The starting design was a nanobody that sat against its target, the clostridial [ribosomal protein bS18]-alanine N-acetyltransferase, mainly through CDR2 and CDR3. All structures and binding outcomes described here were predicted rather than measured.

Target sequence: MSLEIYPMELSDFQKIEPILYEKFDDFWTPNIFKGELENQNSYYFVAKNDDFIVGFAGISLCFDEATVTNIVIHKENRNLGIGSQLLEKLIQIAKQKNCTSITLEVNEKNIAAIQLYKKFHFETVGLRKQYYNHTDNAIIMTKILPKQ

Starting nanobody: EVQLVESGGGLVQAGDSLRLSCTASGRTSGILFAAWFRQAPGKEREFVSVILLSRGTTDYADSVRGRFSISADSAKNTVYLQMNSLKPEDTAVYYCAVTESYTVGGLDRPESYQHWGQGTQVTVSS

In silico complex, binder last:
């Protein structure tokens, strides 16, 4: 796999927009997402295998706190380390922007993602009952980021 | 608990305008997205519009784009749907919904929202 991570541009989103509902889960509506790509306090990255976009992820910054807004992997490319590489990039940017924490929410049933986040030293700090599809709980996990 | 109350529905003629309101009460801090859905008799709830409250960014279903406008007044904990150039096919019960999570999935899906109002009827006569 020849996976590379780039800052996401509007042209990248335009390439995947026709297949968003078929090939990707858990994304926002197109115009909400396009608005986020233009936001000065949001940072988005795309994972490409050769010329194919296989995932994207982003964070939103508020003061010194970062929140992961999306980590979305192409359905046919899951469990190939793409999420790990995207998450590494998000943590790197949060550190570069002097954030003191990074937080995300994850479906309690997504054991693989939870294990990945624990590997990156995210810790559970909360829970939102029945938030995904009105059945599954959202687990809130936070990683503390040391200065520098 | 978040409670949502819609108002402003009614009977109007085709071509008229109507403004719906959705007022939130209870634990309203942390609401990130607010949306309108509608349900015509015998049909599933369908997405109408969504707003990201922190930035005012909006999106719309194609069937209402250019005719409907979603907005918010954070001081009043209220979200509005301005409906212009109404058509008989806009007849439905309109529901507001909110979510406190960035990662609920597709914002145009009813399953992405945890808090719902009881709805307000809009009827458009030809």
């Amino acid at each position: 796999m020849s996976l590379e991570i780039y800052p996401m541009e509007l042209s990248d989103f335009q390439k995947i927009e026709p297949i968003l509902y078929e090939k990707f889960d858990d994304f926002w509506t197109p115009n909400i997402f396009k608005g986020e790509l233009e936001n000065q306090n949001s940072y988005y990255f795309v994972a490409k295998n050769d010329d194919f976009i296989v995932g994207f992820a982003g964070i939103s910054l508020c003061f010194d706190e970062a929140t992961v807004t999306n980590i979305v992997i192409h359905k046919e490319n899951r469990n190939l380390g793409i999420g790990s590489q995207l998450l590494e990039k998000l943590i790197q940017i949060a550190k570069q922007k002097n954030c003191t924490s990074i937080t995300l929410e994850v479906n309690e049933k997504n054991i693989a993602a939870i294990q990945l986040y624990k590997k990156f030293h995210f810790e559970t700090v909360g829970l939102r009952k029945q938030y995904y599809n009105h059945t599954d709980n959202a687990i809130i996990m936070t990683k503390i980021l040391p200065k520098q | 608990e978040v409670q949502l109350v819609e108002s402003g529905g009614g009977l109007v003629q085709a071509g008229d305008s109507l403004r719906l309101s959705c007022t939130a009460s209870g634990r309203t801090s942390g609401i990130l997205f607010a949306a309108w859905f509608r349900q015509a008799p015998g049909k599933e709830r369908e997405f109408v519009s969504v707003i990201l409250l922190s930035r005012g960014t909006t999106d719309y279903a194609d069937s209402v784009r250019g005719r409907f406008s979603i907005s918010a007044d954070s001081a009043k904990n209220t979200v509005y749907l301005q409906m212009n150039s109404l058509k008989p096919e806009d007849t439905a019960v309109y529901y507001c919904a909110v979510t406190e999570s960035y990662t609920v999935g597709g914002l145009d899906r009813p399953e992405s929202y945890q808090h719902w109002g009881q709805g307000t009827q809009v009827t458009v006569s030809s």

With each chain numbered sequentially, binder Phe33, Val50, Thr57 and Leu107 covered a hydrophobic patch formed by target Trp28 and Ile32. Binder Arg55 made a salt bridge with target Glu36, and binder Asp59 hydrogen-bonded to target Thr29 and Asn31. CDR3 also reached the target's strand residue Glu105 and the loop bearing Tyr131 and Tyr132. Each round edited the template, meaning the best design up to that point.

Round 1 changed Ser101 to Leu, Thr103 to Lys and Gly106 to Arg in CDR3, giving a far better predicted binder that became the template. Leu101 traded a hydrogen bond to target Glu105 for broader packing against Glu105, Tyr131, Tyr132 and Ala138. Lys103 lay along target Val68 and Thr69, while Arg106 reached target Tyr21. The larger side chains probably buried more surface, although their contributions were not separated.

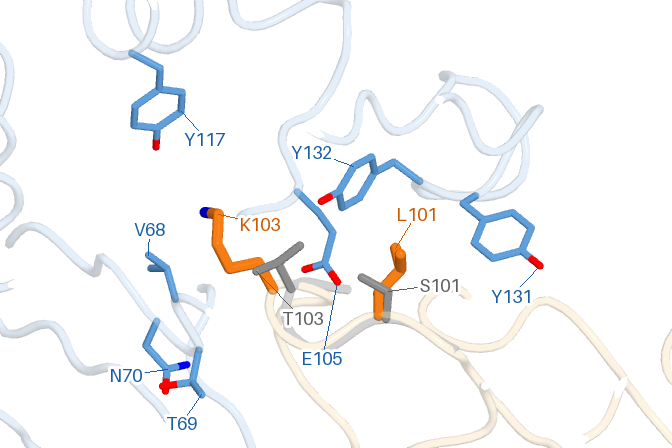
Thr103 to Lys and Ser101 to Leu, with old side chains gray, new ones orange, and target residues including Thr69, Glu105 and Tyr132 blue. Here and below, any dashes link polar atoms that lie close in one sampled model; some don't hold up in repeat predictions, and the text doesn't count them.

In round 2, Lys103 to Leu with Gly105 to Val was predicted to weaken binding greatly. Leu103 still met target Val68 and Thr69, but the backbone hydrogen bonds to target Glu105 and Tyr132 disappeared. Val105 added little, and binder Arg106 lost its backbone bond to target Phe27, suggesting a displaced loop.

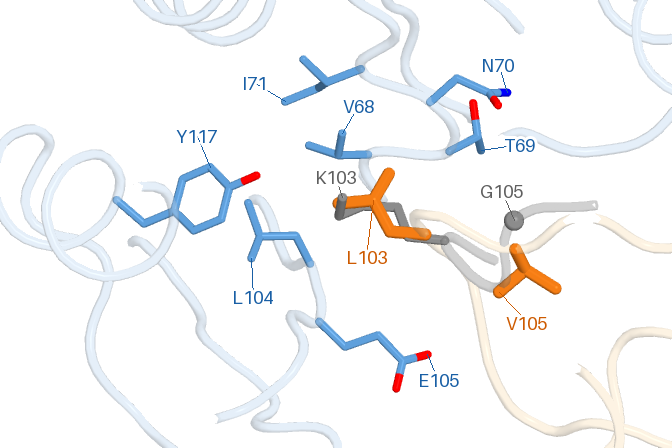
Lys103 to Leu and Gly105 to Val, with target Val68, Thr69, Asn70 and Glu105.

Round 3 combined Arg109 to Lys, Tyr113 to Gln and His115 to Phe, and predicted affinity was much lower. Position 109 made no lasting contact either way. Gln113 lacked the tyrosine's backbone bond to target His134, and Phe115, having no polar ring atom, could not keep the hydrogen bond to target Tyr131. Binder Glu100 also let go of that tyrosine.

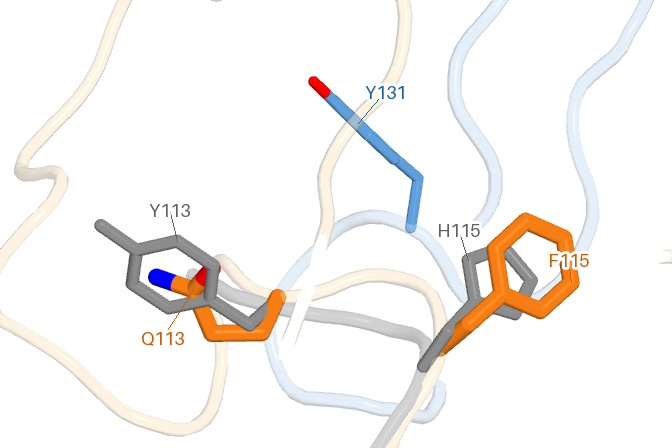
Tyr113 to Gln and His115 to Phe, with target Tyr131.

The single CDR2 edit of round 4, Leu52 to Tyr, was predicted to strengthen binding and was carried forward. Leucine had rested against target Glu36, whereas the larger ring also reached Trp28 and Ile32, plausibly covering the hydrophobic patch more fully. In CDR3, Gly105 gained a backbone bond to target Trp28.

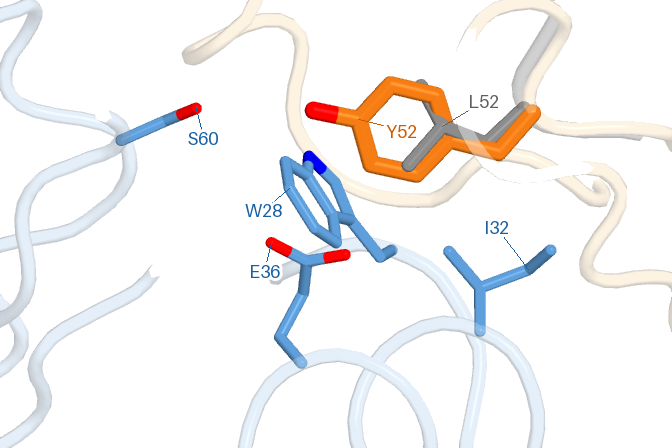
Leu52 to Tyr, with target Trp28, Ile32 and Glu36.

Changing Leu101 to Ser and Lys103 to Gly in round 5 produced a poorer predicted binder. Serine recovered its hydrogen bond to target Glu105 but gave up packing against Tyr132 and Ala138, and glycine lost the lysine's backbone bonds. The restored polar contact apparently could not compensate.

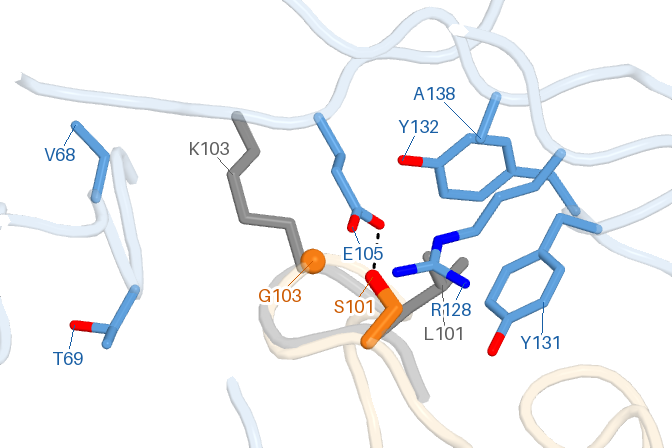
Leu101 to Ser and Lys103 to Gly, with target Glu105, Tyr131, Tyr132 and Ala138.

Round 6 introduced Thr57 to Gly, Tyr102 to Leu and Tyr113 to Phe, which were predicted to be tolerated without gain, so the template stood. Leu102 reproduced the packing against target Trp28, Thr67 and Thr69, and both tyrosine replacements kept their backbone bonds, implying that neither hydroxyl was essential. Gly57 largely relinquished target Ile32.

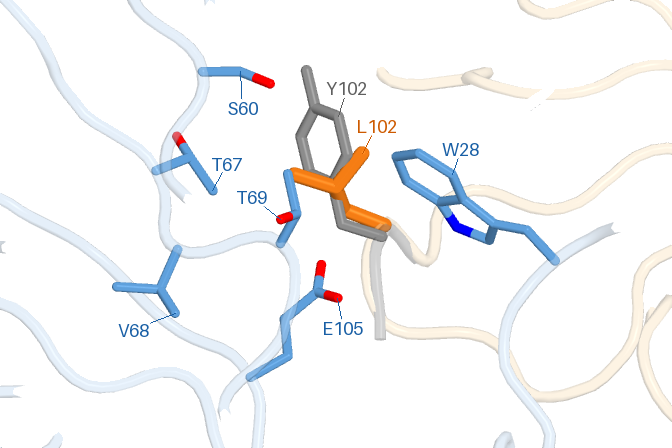
Tyr102 to Leu, with target Trp28, Thr67 and Thr69.

Gly105 to Arg, tried alone in round 7, was expected to reduce affinity. The arginine lay against target Asp26, but the backbone bond to target Trp28 was lost. Glycine may permit a close approach or backbone conformation that a side chain hinders.

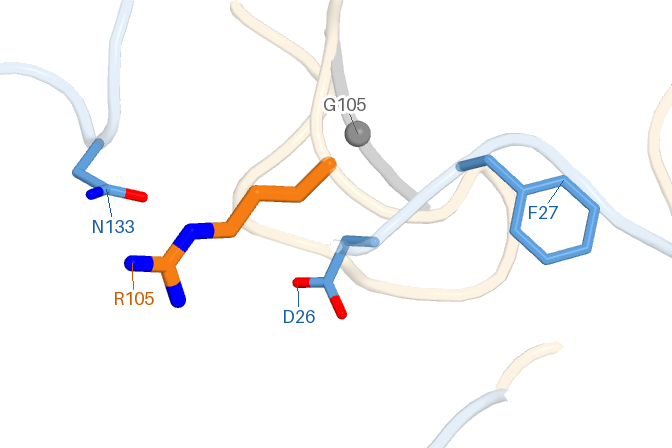
Gly105 to Arg, with target Asp26, Phe27 and Asn133.

In round 8, Val50 to Met, Arg106 to Tyr and Leu107 to Trp were together predicted to be severely damaging. The variant could not be placed reliably on the target, leaving its contacts unknown. Since Val50 and Leu107 had both fitted against target Ile32, crowding by larger side chains was one possible cause.

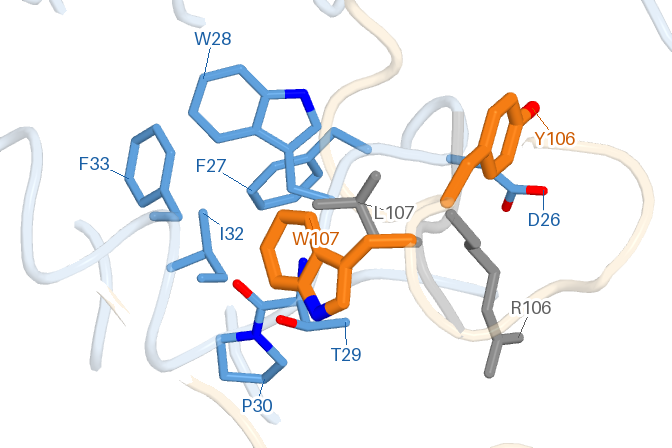
Leu107 to Trp and Arg106 to Tyr, overlaid on the template's pose, with target Asp26, Trp28 and Ile32.

Round 9 paired Gly105 to Ile with His115 to Trp and yielded a much poorer predicted binder. Ile105 lost the backbone bond to target Trp28, as arginine had. Trp115 only grazed target Tyr131, which no longer hydrogen-bonded to this position or to binder Glu100.

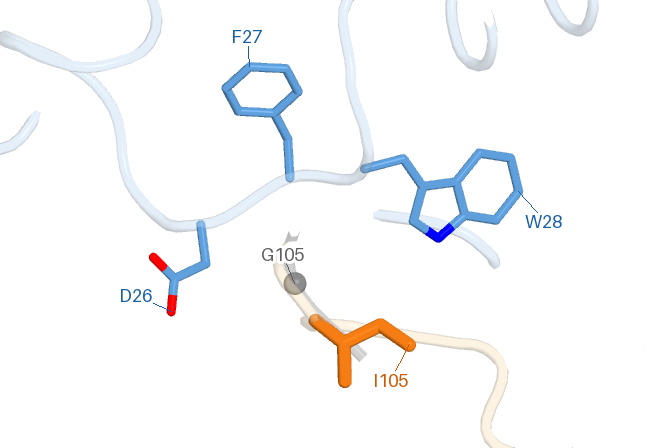
Gly105 to Ile, with target Asp26, Phe27 and Trp28.

With Thr58 to Val in round 10, predicted affinity was essentially unchanged, and the edit was not kept. These similarly sized residues both merely brushed target Asn31 and Ile32. Binder Tyr113 lost its backbone bond to target His134 at no evident cost.

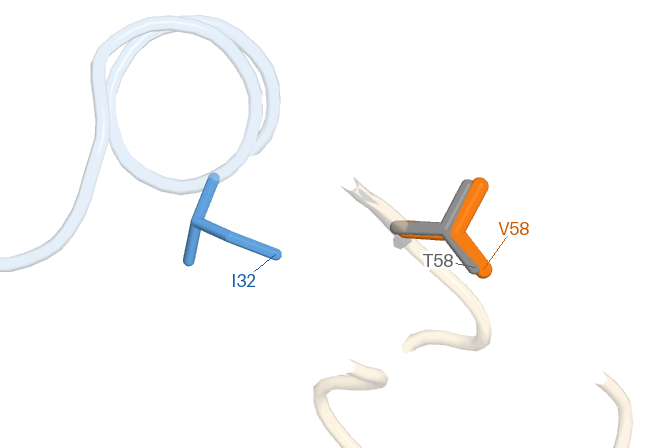
Thr58 to Val, with target Ile32.

Leu101 to Trp, Val104 to Glu and Gln114 to Val, in round 11, were expected to reduce affinity sharply. Trp101 met target Arg128 but left Tyr131, Tyr132 and Ala138, as though too large for the leucine's niche. Val114 could not form glutamine's hydrogen bond to the backbone of target Tyr131, and Glu104 introduced a charge with no firm partner.

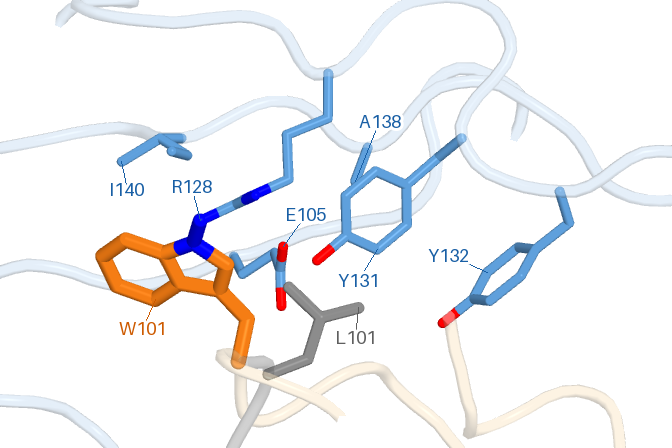
Leu101 to Trp, with target Glu105, Arg128, Tyr131 and Tyr132.

Round 12 changed Thr58 to Phe, Asp59 to Leu and Pro110 to Ser, and predicted affinity was far lower. No trustworthy arrangement of the complex emerged. Positions 58 and 110 had been peripheral, so removing the carboxylate that bonded to target Thr29 and Asn31 was a likely cause, although losing proline could also have loosened CDR3.

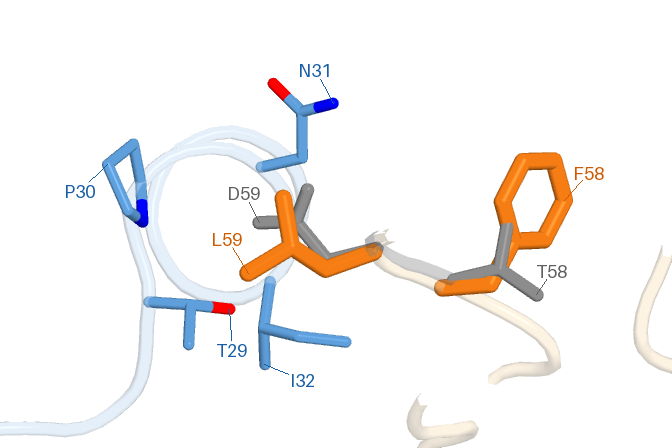
Asp59 to Leu and Thr58 to Phe, overlaid on the template's pose, with target Thr29, Asn31 and Ile32.

In round 13, Thr58 to Phe, Leu101 to Val and Gly105 to Tyr were predicted to weaken binding markedly. Phe58 stayed peripheral, though its neighbor Thr57 came away from target Ile32, and the shorter Val101 no longer reached target Ala138. Tyr105 contacted target Asp26 and bonded to the backbone of Phe27 instead of Trp28, again suggesting that a side chain here disturbed the loop.

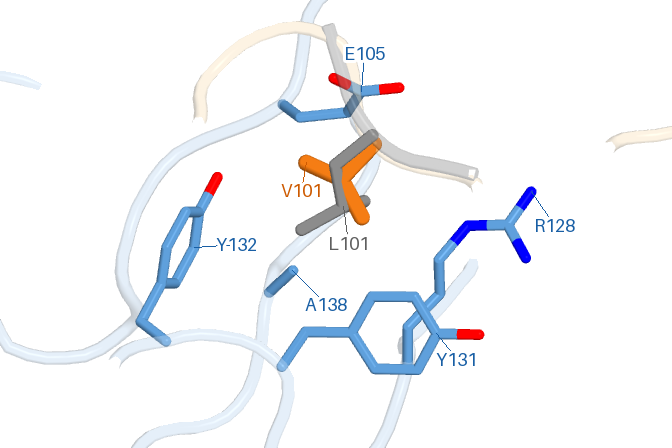
Leu101 to Val, with target Glu105, Tyr131, Tyr132 and Ala138.

Round 14 tested Val50 to Phe alone, an edit predicted to be highly damaging. The modelled complex was too uncertain to interpret, but the space that valine had occupied beside target Ile32 was probably too small for a ring.

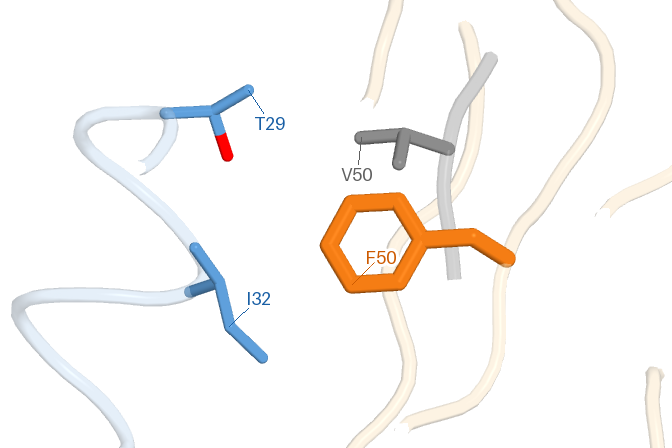
Val50 to Phe, with target Thr29 and Ile32.

Lys103 to Arg and Arg106 to Lys, in round 15, were expected to enhance affinity and were adopted. Arg103 kept the backbone bonds to target Glu105 and Tyr132, while its guanidinium group added hydrogen bonds to target Tyr117 and the Glu105 backbone. Lys106 retained target Tyr21 and exchanged Asp26 for Asp25 and Phe27. Binder Gly105 and Asp108 gained hydrogen bonds to target Asp26 and Tyr21, respectively. With net charge unchanged, the benefit presumably came from shape and bonding geometry.

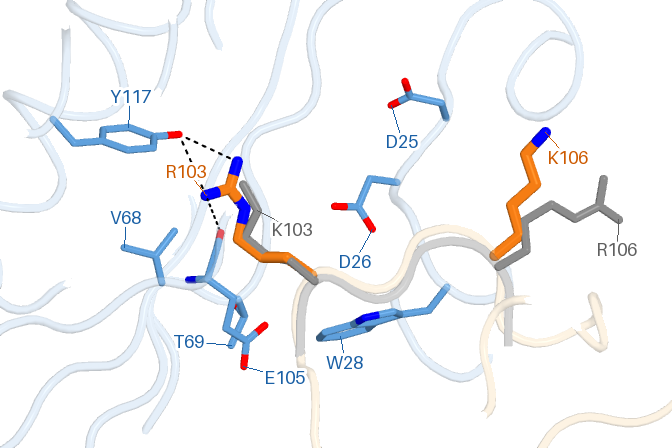
Lys103 to Arg and Arg106 to Lys, with target Asp25, Asp26, Glu105 and Tyr117.

The best design overall thus carried Leu52 to Tyr, Ser101 to Leu, Thr103 to Arg and Gly106 to Lys, and was a far better predicted binder than the starting nanobody, with a confidently modelled interface.

Final nanobody: EVQLVESGGGLVQAGDSLRLSCTASGRTSGILFAAWFRQAPGKEREFVSVIYLSRGTTDYADSVRGRFSISADSAKNTVYLQMNSLKPEDTAVYYCAVTELYRVGKLDRPESYQHWGQGTQVTVSS

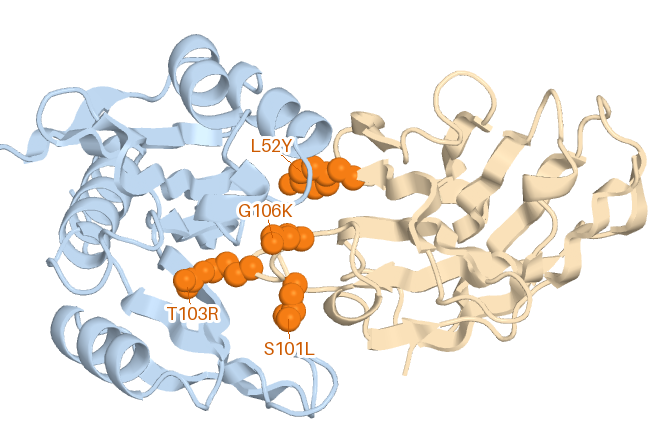
The final complex, with the target pale blue, the binder pale orange and side chains that differ from the start as orange spheres.

Taken together, the predictions favored a binder that covered target Trp28 and Ile32 with closely fitting side chains: a compact valine at 50 and an aromatic tyrosine at 52, with Leu107 retained. The binder's polar anchors Arg55 and Asp59 persisted, though neither was tested alone. In CDR3, the preferred combination was a medium-sized aliphatic residue at 101 against target Tyr131, Tyr132 and Ala138, a long hydrogen-bond donor at 103 reaching target Tyr117, and lysine at 106 beside target Tyr21 and Asp25. It also kept glycine at 105 and polar residues at 100, 114 and 115 around target Tyr131. Binder positions 57, 58, 102 and 113 allowed some variation. The predictions argued most directly against bulk at 50 and a side chain at 105 and, from combined edits only, against shrinking or enlarging Leu101 or placing hydrophobic residues at 59, 103, 114 or 115.